The starting design was a 125-residue nanobody set against a tetratricopeptide repeat protein from Gammaproteobacteria, which it touched through its CDR2 and CDR3 loops. The structures and binding effects described here may be plausible, but all were predicted rather than measured.

Target sequence: MKKVLILALAIVLSGCASQVQKGAITLAYSNFEDRDYEDTLIYINQAENAKETSAELKAELTYLKARTYEKMGKYSDAKALYGYLVEQHPQSQYSYLAKEKLENRL

Starting design: QVQLQESGGGLVQAGGSLRLSCAASGRITDDYSFGWFRQAPGKEREFVATILLEDDITYYTDSVKGRFTISRDNAKNTVYLQMNSLKPDDTAVYYCAAKRYPRGLLDSASSYEYWGQGTQVTVSS

The predicted pose of the binder on its target:
């Protein structure tokens, strides 16, 4: 009985962690669009902390963070994250986008 | 809400050129990306090209690189696909799509929120 309830609760909590992560991602993008860059960074952090990120999600959130720093005029921080993407996520589309930023847009 | 309408499709001989237009209306901000997808009869919809409005970064599927060019107007409410050196394999219904960049993969149809109704491109041999 208790082991089944604990397992059922763990399954529900895992589903809640996924919904919290999805919500944080949505709020990160919404704040980015609204030019609320400090809040964008907060929600990226919440998305990363809510649930373990896949390599592709990590690349996506890192790219959004780099874009956010770029919008804040924090170009050294943005460049560091674009460099991270090129070096650590070479097969990701976000690595392609980061390379374009480093070569032509910063 | 964003609405998309494609135009410029038609019949063209192999080796010819065609220019597709995608007119966007509604709230368009610089954070949007626009893509072209195509679907041939009996095949799955495939990615063609994307442009990111803020910085004009473009991304192409390999089979169209060097032949197709995605671009936009200065007002950023019309996106173009210039198709050169057309082949019979390019025959498809072409769809314009839009999403808030940088959400999701550029070449994943499921990441795009808004879609046009399509325009037919037919390349005769």
């Amino acid at each position: 009985m208790k082991k089944v309830l604990i397992l059922a609760l763990a399954i529900v909590l895992s589903g809640c962690a996924s919904q919290v992560q999805k919500g944080a991602i949505t709020l990160a993008y919404s704040n980015f669009e609204d030019r609320d860059y400090e809040d964008t960074l907060i929600y990226i952090n919440q998305a990363e902390n809510a649930k373990e990120t896949s390599a592709e999600l990590k690349a996506e959130l890192t790219y959004l963070k780099a874009r956010t720093y770029e919008k804040m005029g924090k170009y050294s921080d943005a460049k560091a994250l674009y460099g991270y993407l090129v070096e650590q996520h070479p097969q990701s589309q976000y690595s392609y986008l980061a390379k374009e930023k480093l070569e032509n847009r910063l | 809400q964003v609405q998309l309408q494609e135009s410029g499709g038609g019949l063209v001989q192999a080796g010819g050129s065609l220019r597709l237009s995608c007119a966007a209306s509604g709230r368009i901000t610089d954070d949007y990306s626009f893509g072209w997808f195509r679907q041939a009869p009996g095949k799955e919809r495939e990615f063609v090209a994307t442009i990111l409005l803020e910085d004009d970064i473009t991304y192409y599927t390999d089979s169209v690189k060097g032949r197709f060019t995605i671009s936009r107007d200065n007002a950023k409410n019309t996106v173009y696909l210039q198709m050169n050196s057309l082949k019979p394999d390019d025959t498809a219904v072409y769809y314009c799509a839009a999403k808030r960049y940088p959400r999701g993969l550029l070449d994943s149809a499921s990441s795009y929120e808004y879609w046009g109704q399509g325009t037919q491109v037919t390349v005769s041999s």

Numbering runs sequentially along each chain, not by an antibody scheme, and residues belong to the binder unless assigned to the target. In CDR2, Glu54 formed salt bridges with target Arg67 and Lys71, and Asp55 with target Lys101, while Leu52, Ile57 and Tyr59 lay along the target stretch from Gln93 to Glu100. In CDR3, Arg100 paired with target Glu33, Pro102 rested on target Tyr63, and Arg103 on target Tyr29. That loop's backbone hydrogen-bonded to target Glu60, Gln93 and Tyr94. Each mutant was built from, and compared with, the best design up to that point, called the working design.

With Leu52Phe and Asp55Trp, interaction with the target was predicted to be strongly disfavoured. Leu52 had packed against target Leu97, and Asp55 had paired with target Lys101. Two bulky rings may have crowded this edge, but the mutant could not be placed reliably enough to tell.

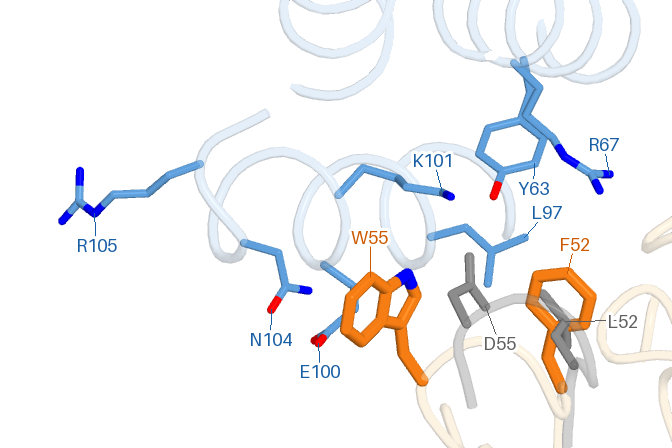
Leu52Phe and Asp55Trp near target Leu97 and Lys101, with old side chains gray, new ones orange and target residues blue. In every panel, a dashed line is a polar contact in that particular model; a bond that most other predictions lack is treated as absent in the text.

For Glu54Gly with Tyr101Phe, predicted affinity went down. Phe101 settled against target Arg67, which the tyrosine had only grazed, but glycine gave up both salt bridges of Glu54. Asp31 picked up target Lys71, apparently without making good the loss.

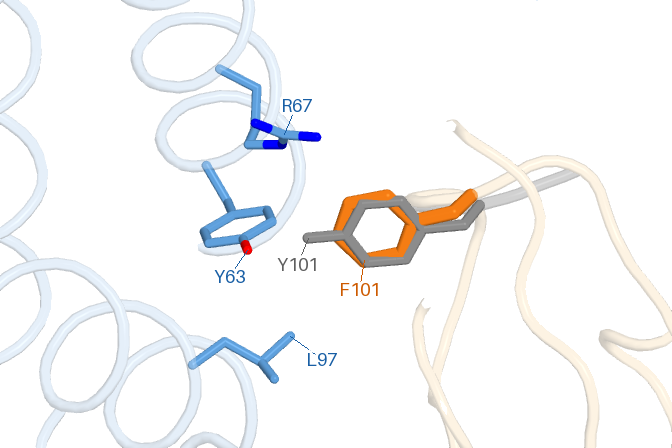
Tyr101Phe beside target Tyr63, Arg67 and Leu97.

Swapping in Asp107Gln left a weaker predicted binder. Aspartate had hydrogen-bonded to target Gln93, whereas the longer glutamine hardly met it and may have fitted this spot less well.

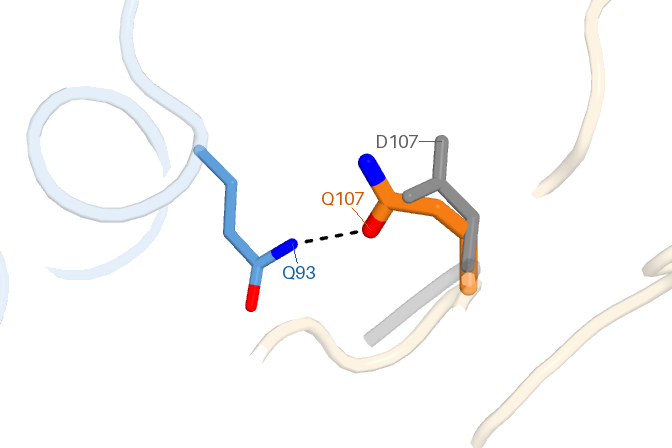
Asp107Gln beside target Gln93.

Computed binding after Thr29Met was reduced. Neither side chain at this CDR1 position kept a consistent hold on the target, so the contacts do not explain the result.

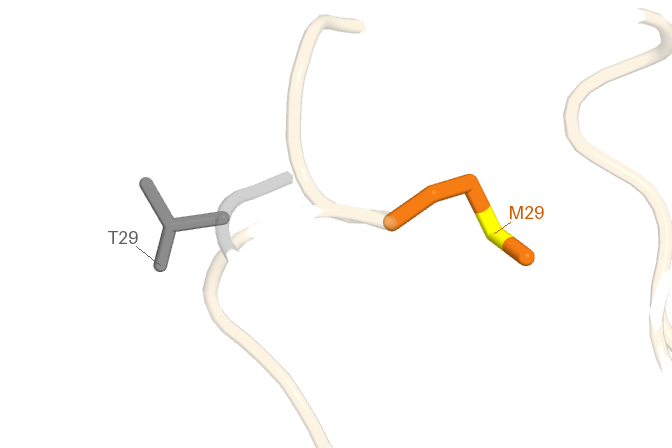
Thr29Met, with the old binder overlaid on the new pose and no target residue near enough to draw.

With Pro102Met and Leu106Phe, the modelled interaction was favoured, and both entered the working design. Met102 leaned on target Arg67 instead of Tyr63, keeping its backbone bond to target Tyr94. Phe106 also kept its backbone bond and spread across target Gln93, Tyr96 and Leu97. Larger nonpolar side chains plausibly buried more surface, though this mutant did not separate their contributions.

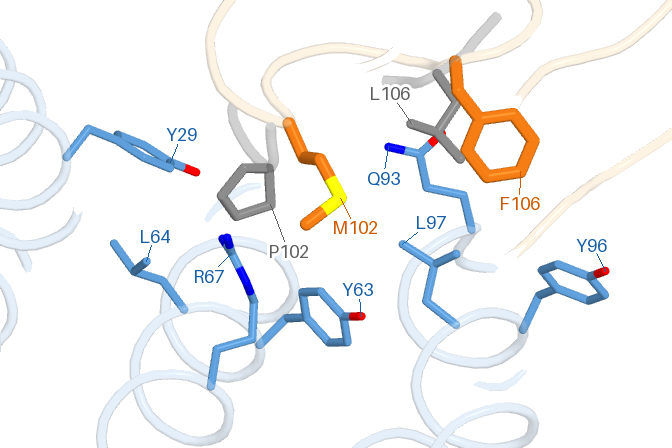
Pro102Met and Leu106Phe among target Tyr63, Arg67, Gln93, Tyr96 and Leu97.

For Arg103Gly with Leu105Pro, predicted affinity fell sharply. In the working design, Arg103 lay on target Tyr29 and formed a salt bridge with target Glu60, while Leu105 covered target Gln93. The replacements made only glancing contacts, and glycine and proline could also have altered the loop's shape.

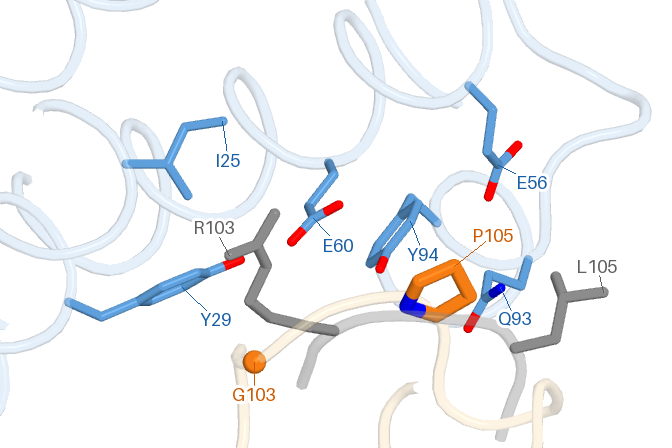
Arg103Gly and Leu105Pro near target Tyr29, Glu60, Gln93 and Tyr94.

Introducing Ile57Leu gave a much weaker binder in the prediction. Both isomers packed against target Glu100 and Lys101, so local contacts offer little explanation. Farther away, Thr29 and Asp31 lost contact with target Glu33, and Asp31 lost its salt bridge to target Arg67.

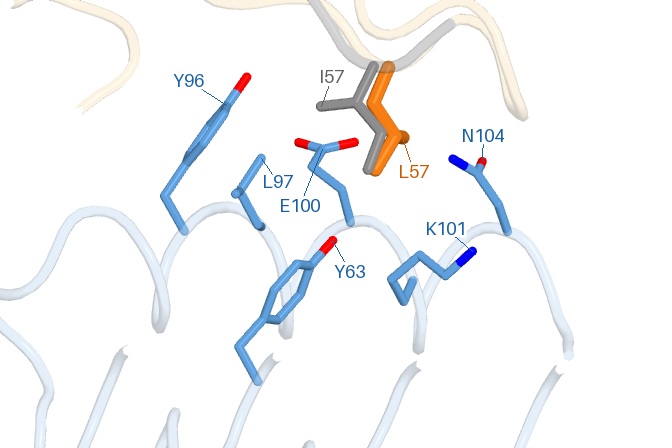
Ile57Leu beside target Tyr96, Glu100 and Lys101.

Predicted binding after Met102Tyr was greatly reduced. The tyrosine engaged target Tyr29, Phe32 and Glu33, but surrendered the packing against target Arg67 and the backbone bond to target Tyr94. Other contacts with target Glu33 disappeared, suggesting that the rigid ring found room at its neighbours' expense.

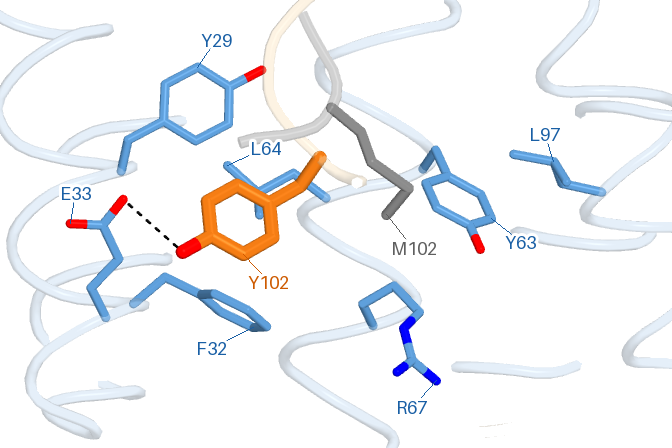
Met102Tyr among target Tyr29, Phe32, Glu33 and Arg67.

With Arg103Leu and Phe106Leu, the computed interaction was heavily disfavoured. Leu103 still met target Tyr29 but had no charge to offer target Glu60, and Leu106 no longer reached target Tyr96. Either loss could have mattered.

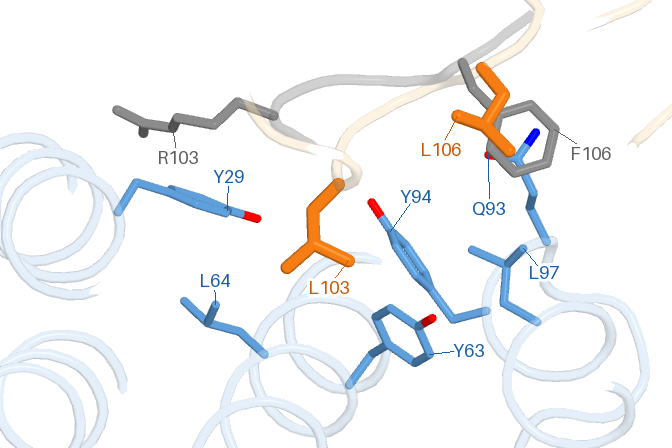
Arg103Leu and Phe106Leu near target Tyr29, Gln93 and Leu97, with the old binder overlaid on the new pose.

For Ile57Leu with Arg100Leu, predicted affinity went up, and both were carried forward. Leu100 traded a salt bridge with target Glu33 for packing against target Tyr29 and Glu33, while Leu57 lay on target Tyr96 and Glu100. The binder shifted, and CDR1 gained salt bridges from Arg27 to target Asp34 and from Asp31 to target Lys71. Since Ile57Leu alone had done badly in the same background, Arg100Leu appears to have made the difference, perhaps by permitting the new pose.

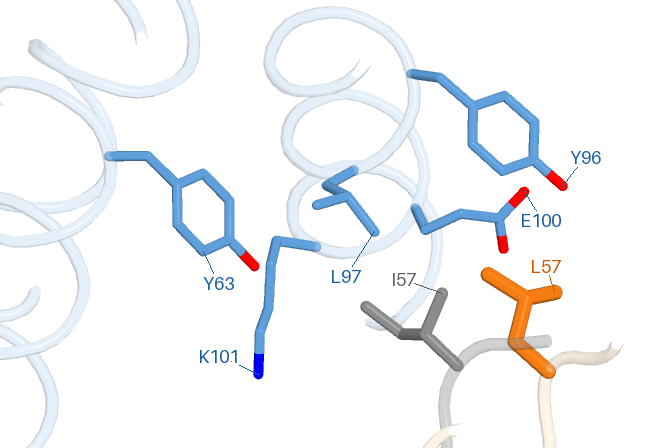
Ile57Leu near target Tyr96, Leu97 and Glu100.

Reverting with Met102Pro left a far weaker predicted binder. Methionine by now nestled among target Tyr29, Phe32, Tyr63 and Arg67. Proline kept the backbone bond to target Tyr94 and touched target Leu64, but lost target Phe32 and Arg67, probably for lack of reach.

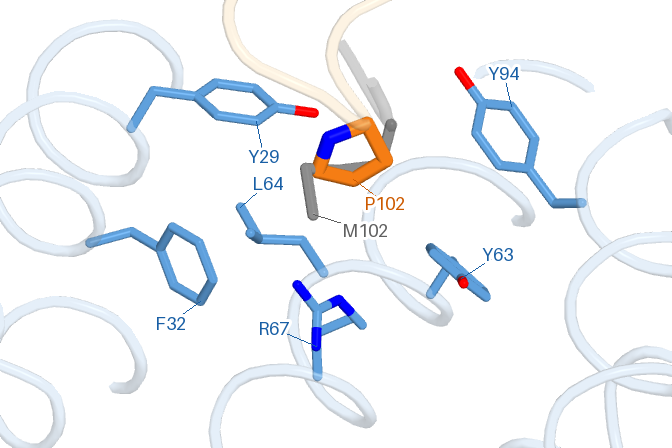
Met102Pro among target Tyr29, Phe32, Tyr63, Leu64 and Arg67.

Modelled binding after Tyr101Gly was much reduced. The tyrosine had hydrogen-bonded to target Tyr63 and Arg67 and packed against target Tyr63 and Leu97. Glycine kept none of this, suggesting that a ring with a polar tip suited the mixed surface.

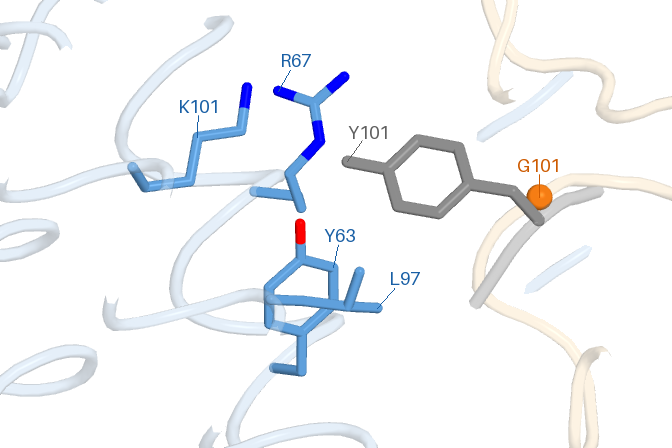
Tyr101Gly beside target Tyr63, Arg67 and Leu97.

With Leu100Tyr and Arg103Met, interaction was predicted to be strongly disfavoured. Both positions retained their packing partners, yet Arg27 let go of target Glu33 and Asp34, and Asp31 of target Phe32. The larger ring may have displaced CDR1, although the lost charge at 103 could also have contributed.

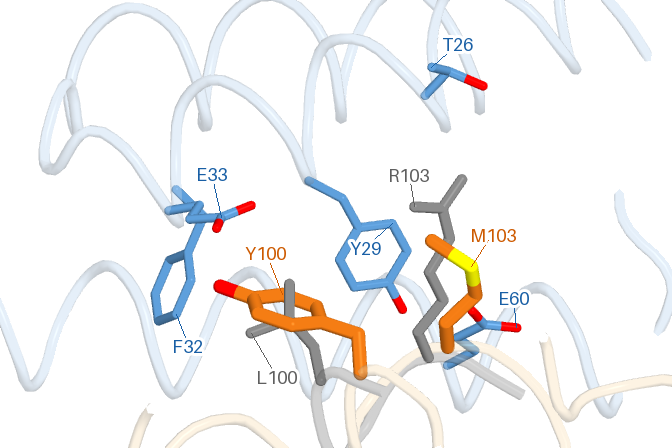
Leu100Tyr and Arg103Met near target Tyr29, Phe32, Glu33 and Glu60.

For Tyr32Leu with Phe106Val, computed affinity dropped steeply. Leucine could not replace the hydrogen bond from Tyr32 to target Glu33. The short, branched valine only brushed target Gln93, where Phe106 had supplied both packing and a backbone bond.

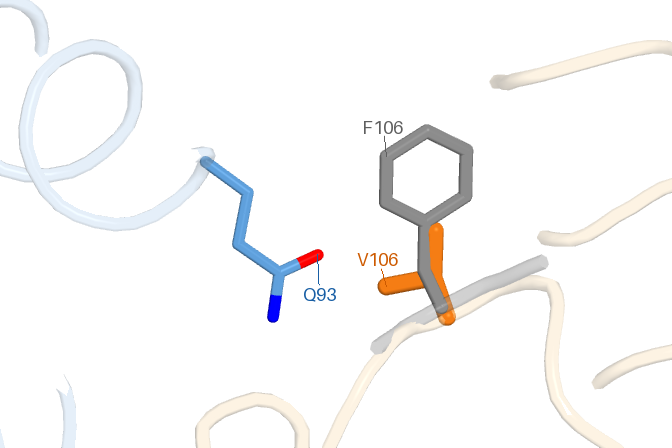
Phe106Val beside target Gln93.

Swapping in Asp31Asn and Leu100Tyr made the expected binding far weaker. Neutral asparagine lost the salt bridges to target Arg67 and Lys71, and Tyr100 met target Tyr29 but not Glu33. Arg27 again parted from target Asp34, a recurrence that cast suspicion on Tyr100 without isolating it.

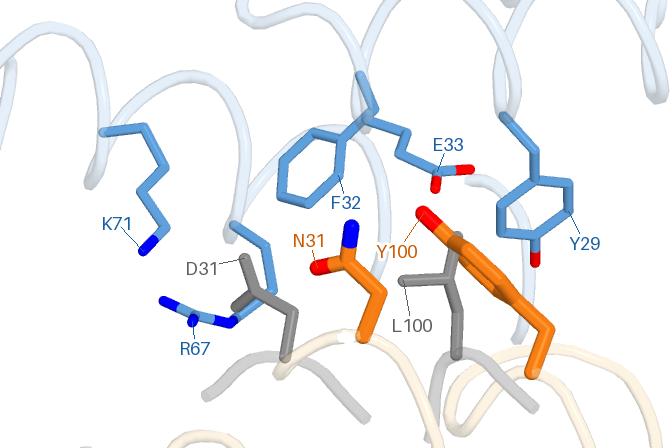
Asp31Asn and Leu100Tyr among target Tyr29, Glu33, Arg67 and Lys71.

Predicted binding after Asp107Asn was improved, and the mutation joined the working design. In this pose neither residue held a lasting contact with the target, though Tyr32 gained packing against target Glu33. The effect was presumably indirect, and the contacts do not reveal its cause.

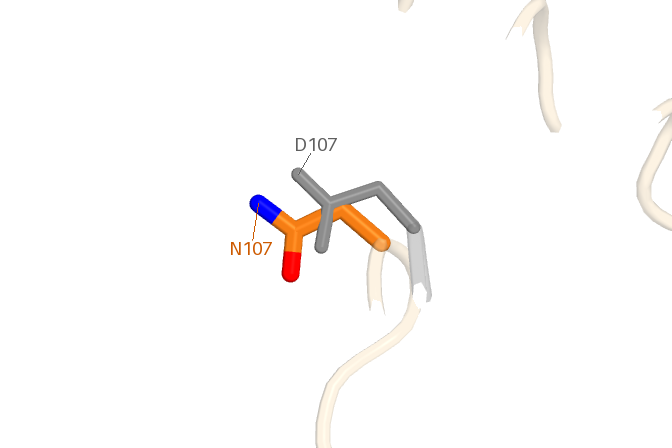
Asp107Asn, with no target residue near enough to draw.

With Ser108Arg, the modelled interaction was essentially unaffected, and serine stayed. Arginine formed a new salt bridge with target Glu56, but such a pair at the rim may barely repay the cost of shedding water and fixing a long side chain.

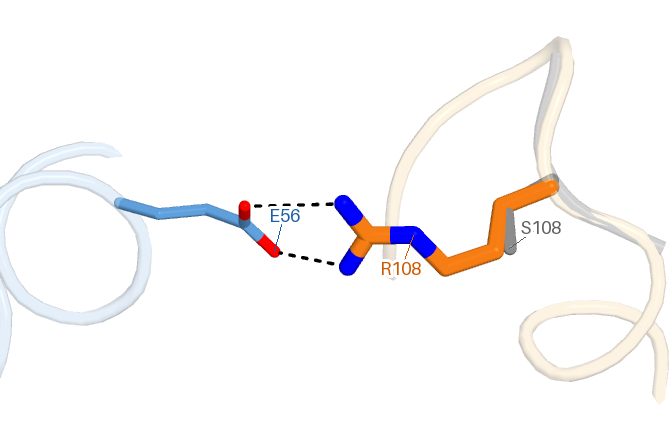
Ser108Arg beside target Glu56.

For Asp55Asn, predicted affinity stayed about level, and aspartate was retained. Asp55 had already lost its starting salt bridge, and asparagine found no stable partner either, so there was probably little at stake.

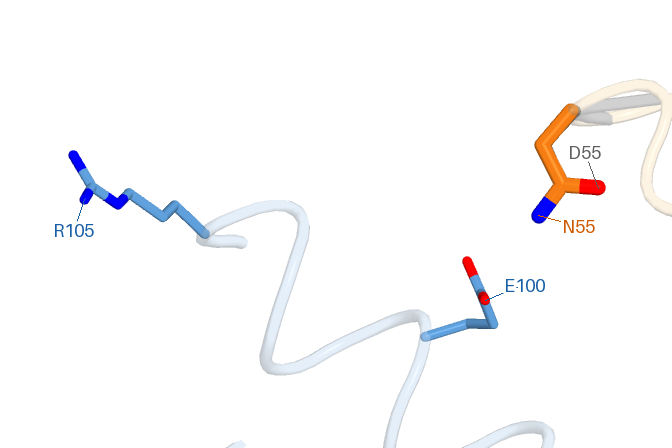
Asp55Asn near target Glu100 and Arg105.

The best design overall carried Ile57Leu, Arg100Leu, Pro102Met, Leu106Phe and Asp107Asn. It was predicted to bind far better than the start, with a confidently modelled interface.

Final design: QVQLQESGGGLVQAGGSLRLSCAASGRITDDYSFGWFRQAPGKEREFVATILLEDDLTYYTDSVKGRFTISRDNAKNTVYLQMNSLKPDDTAVYYCAAKLYMRGLFNSASSYEYWGQGTQVTVSS

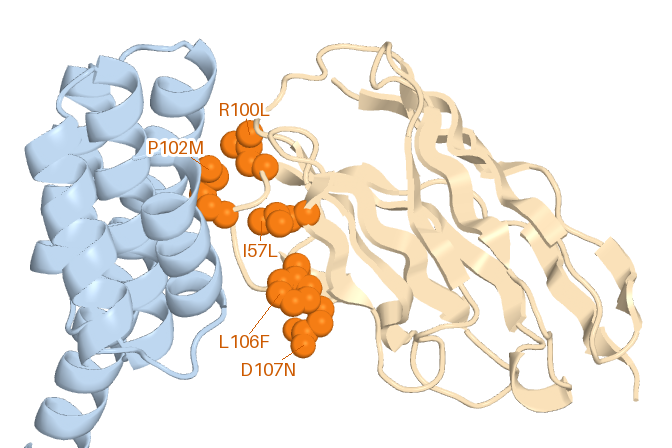
The final complex, with the target pale blue, the binder pale orange and side chains that differ from the start as orange spheres.

Against this target, the predictions favoured a CDR3 that combined close packing with backbone hydrogen bonds, notably from Gly104 to target Glu60, Gln93 and Tyr94. They preferred leucine at 100, tyrosine at 101 and a long, flexible methionine at 102 around target Tyr29, Phe32 and Tyr63. Arg103, Leu105, Phe106 and Tyr32 also seemed worth keeping, though they were only changed in paired mutations. Just off the interface, asparagine was preferred at 107.

Around that core, the predictions favoured complementary charges: acids at 31 and 54 facing target Arg67, Lys71 and Lys101, and Arg27 facing target Asp34. They went against mutants that removed those acids, cut contacting CDR3 side chains back to glycine, or put large rings at 100, at 102, or at 52 and 55 together. An extra salt bridge at the rim brought no clear predicted gain.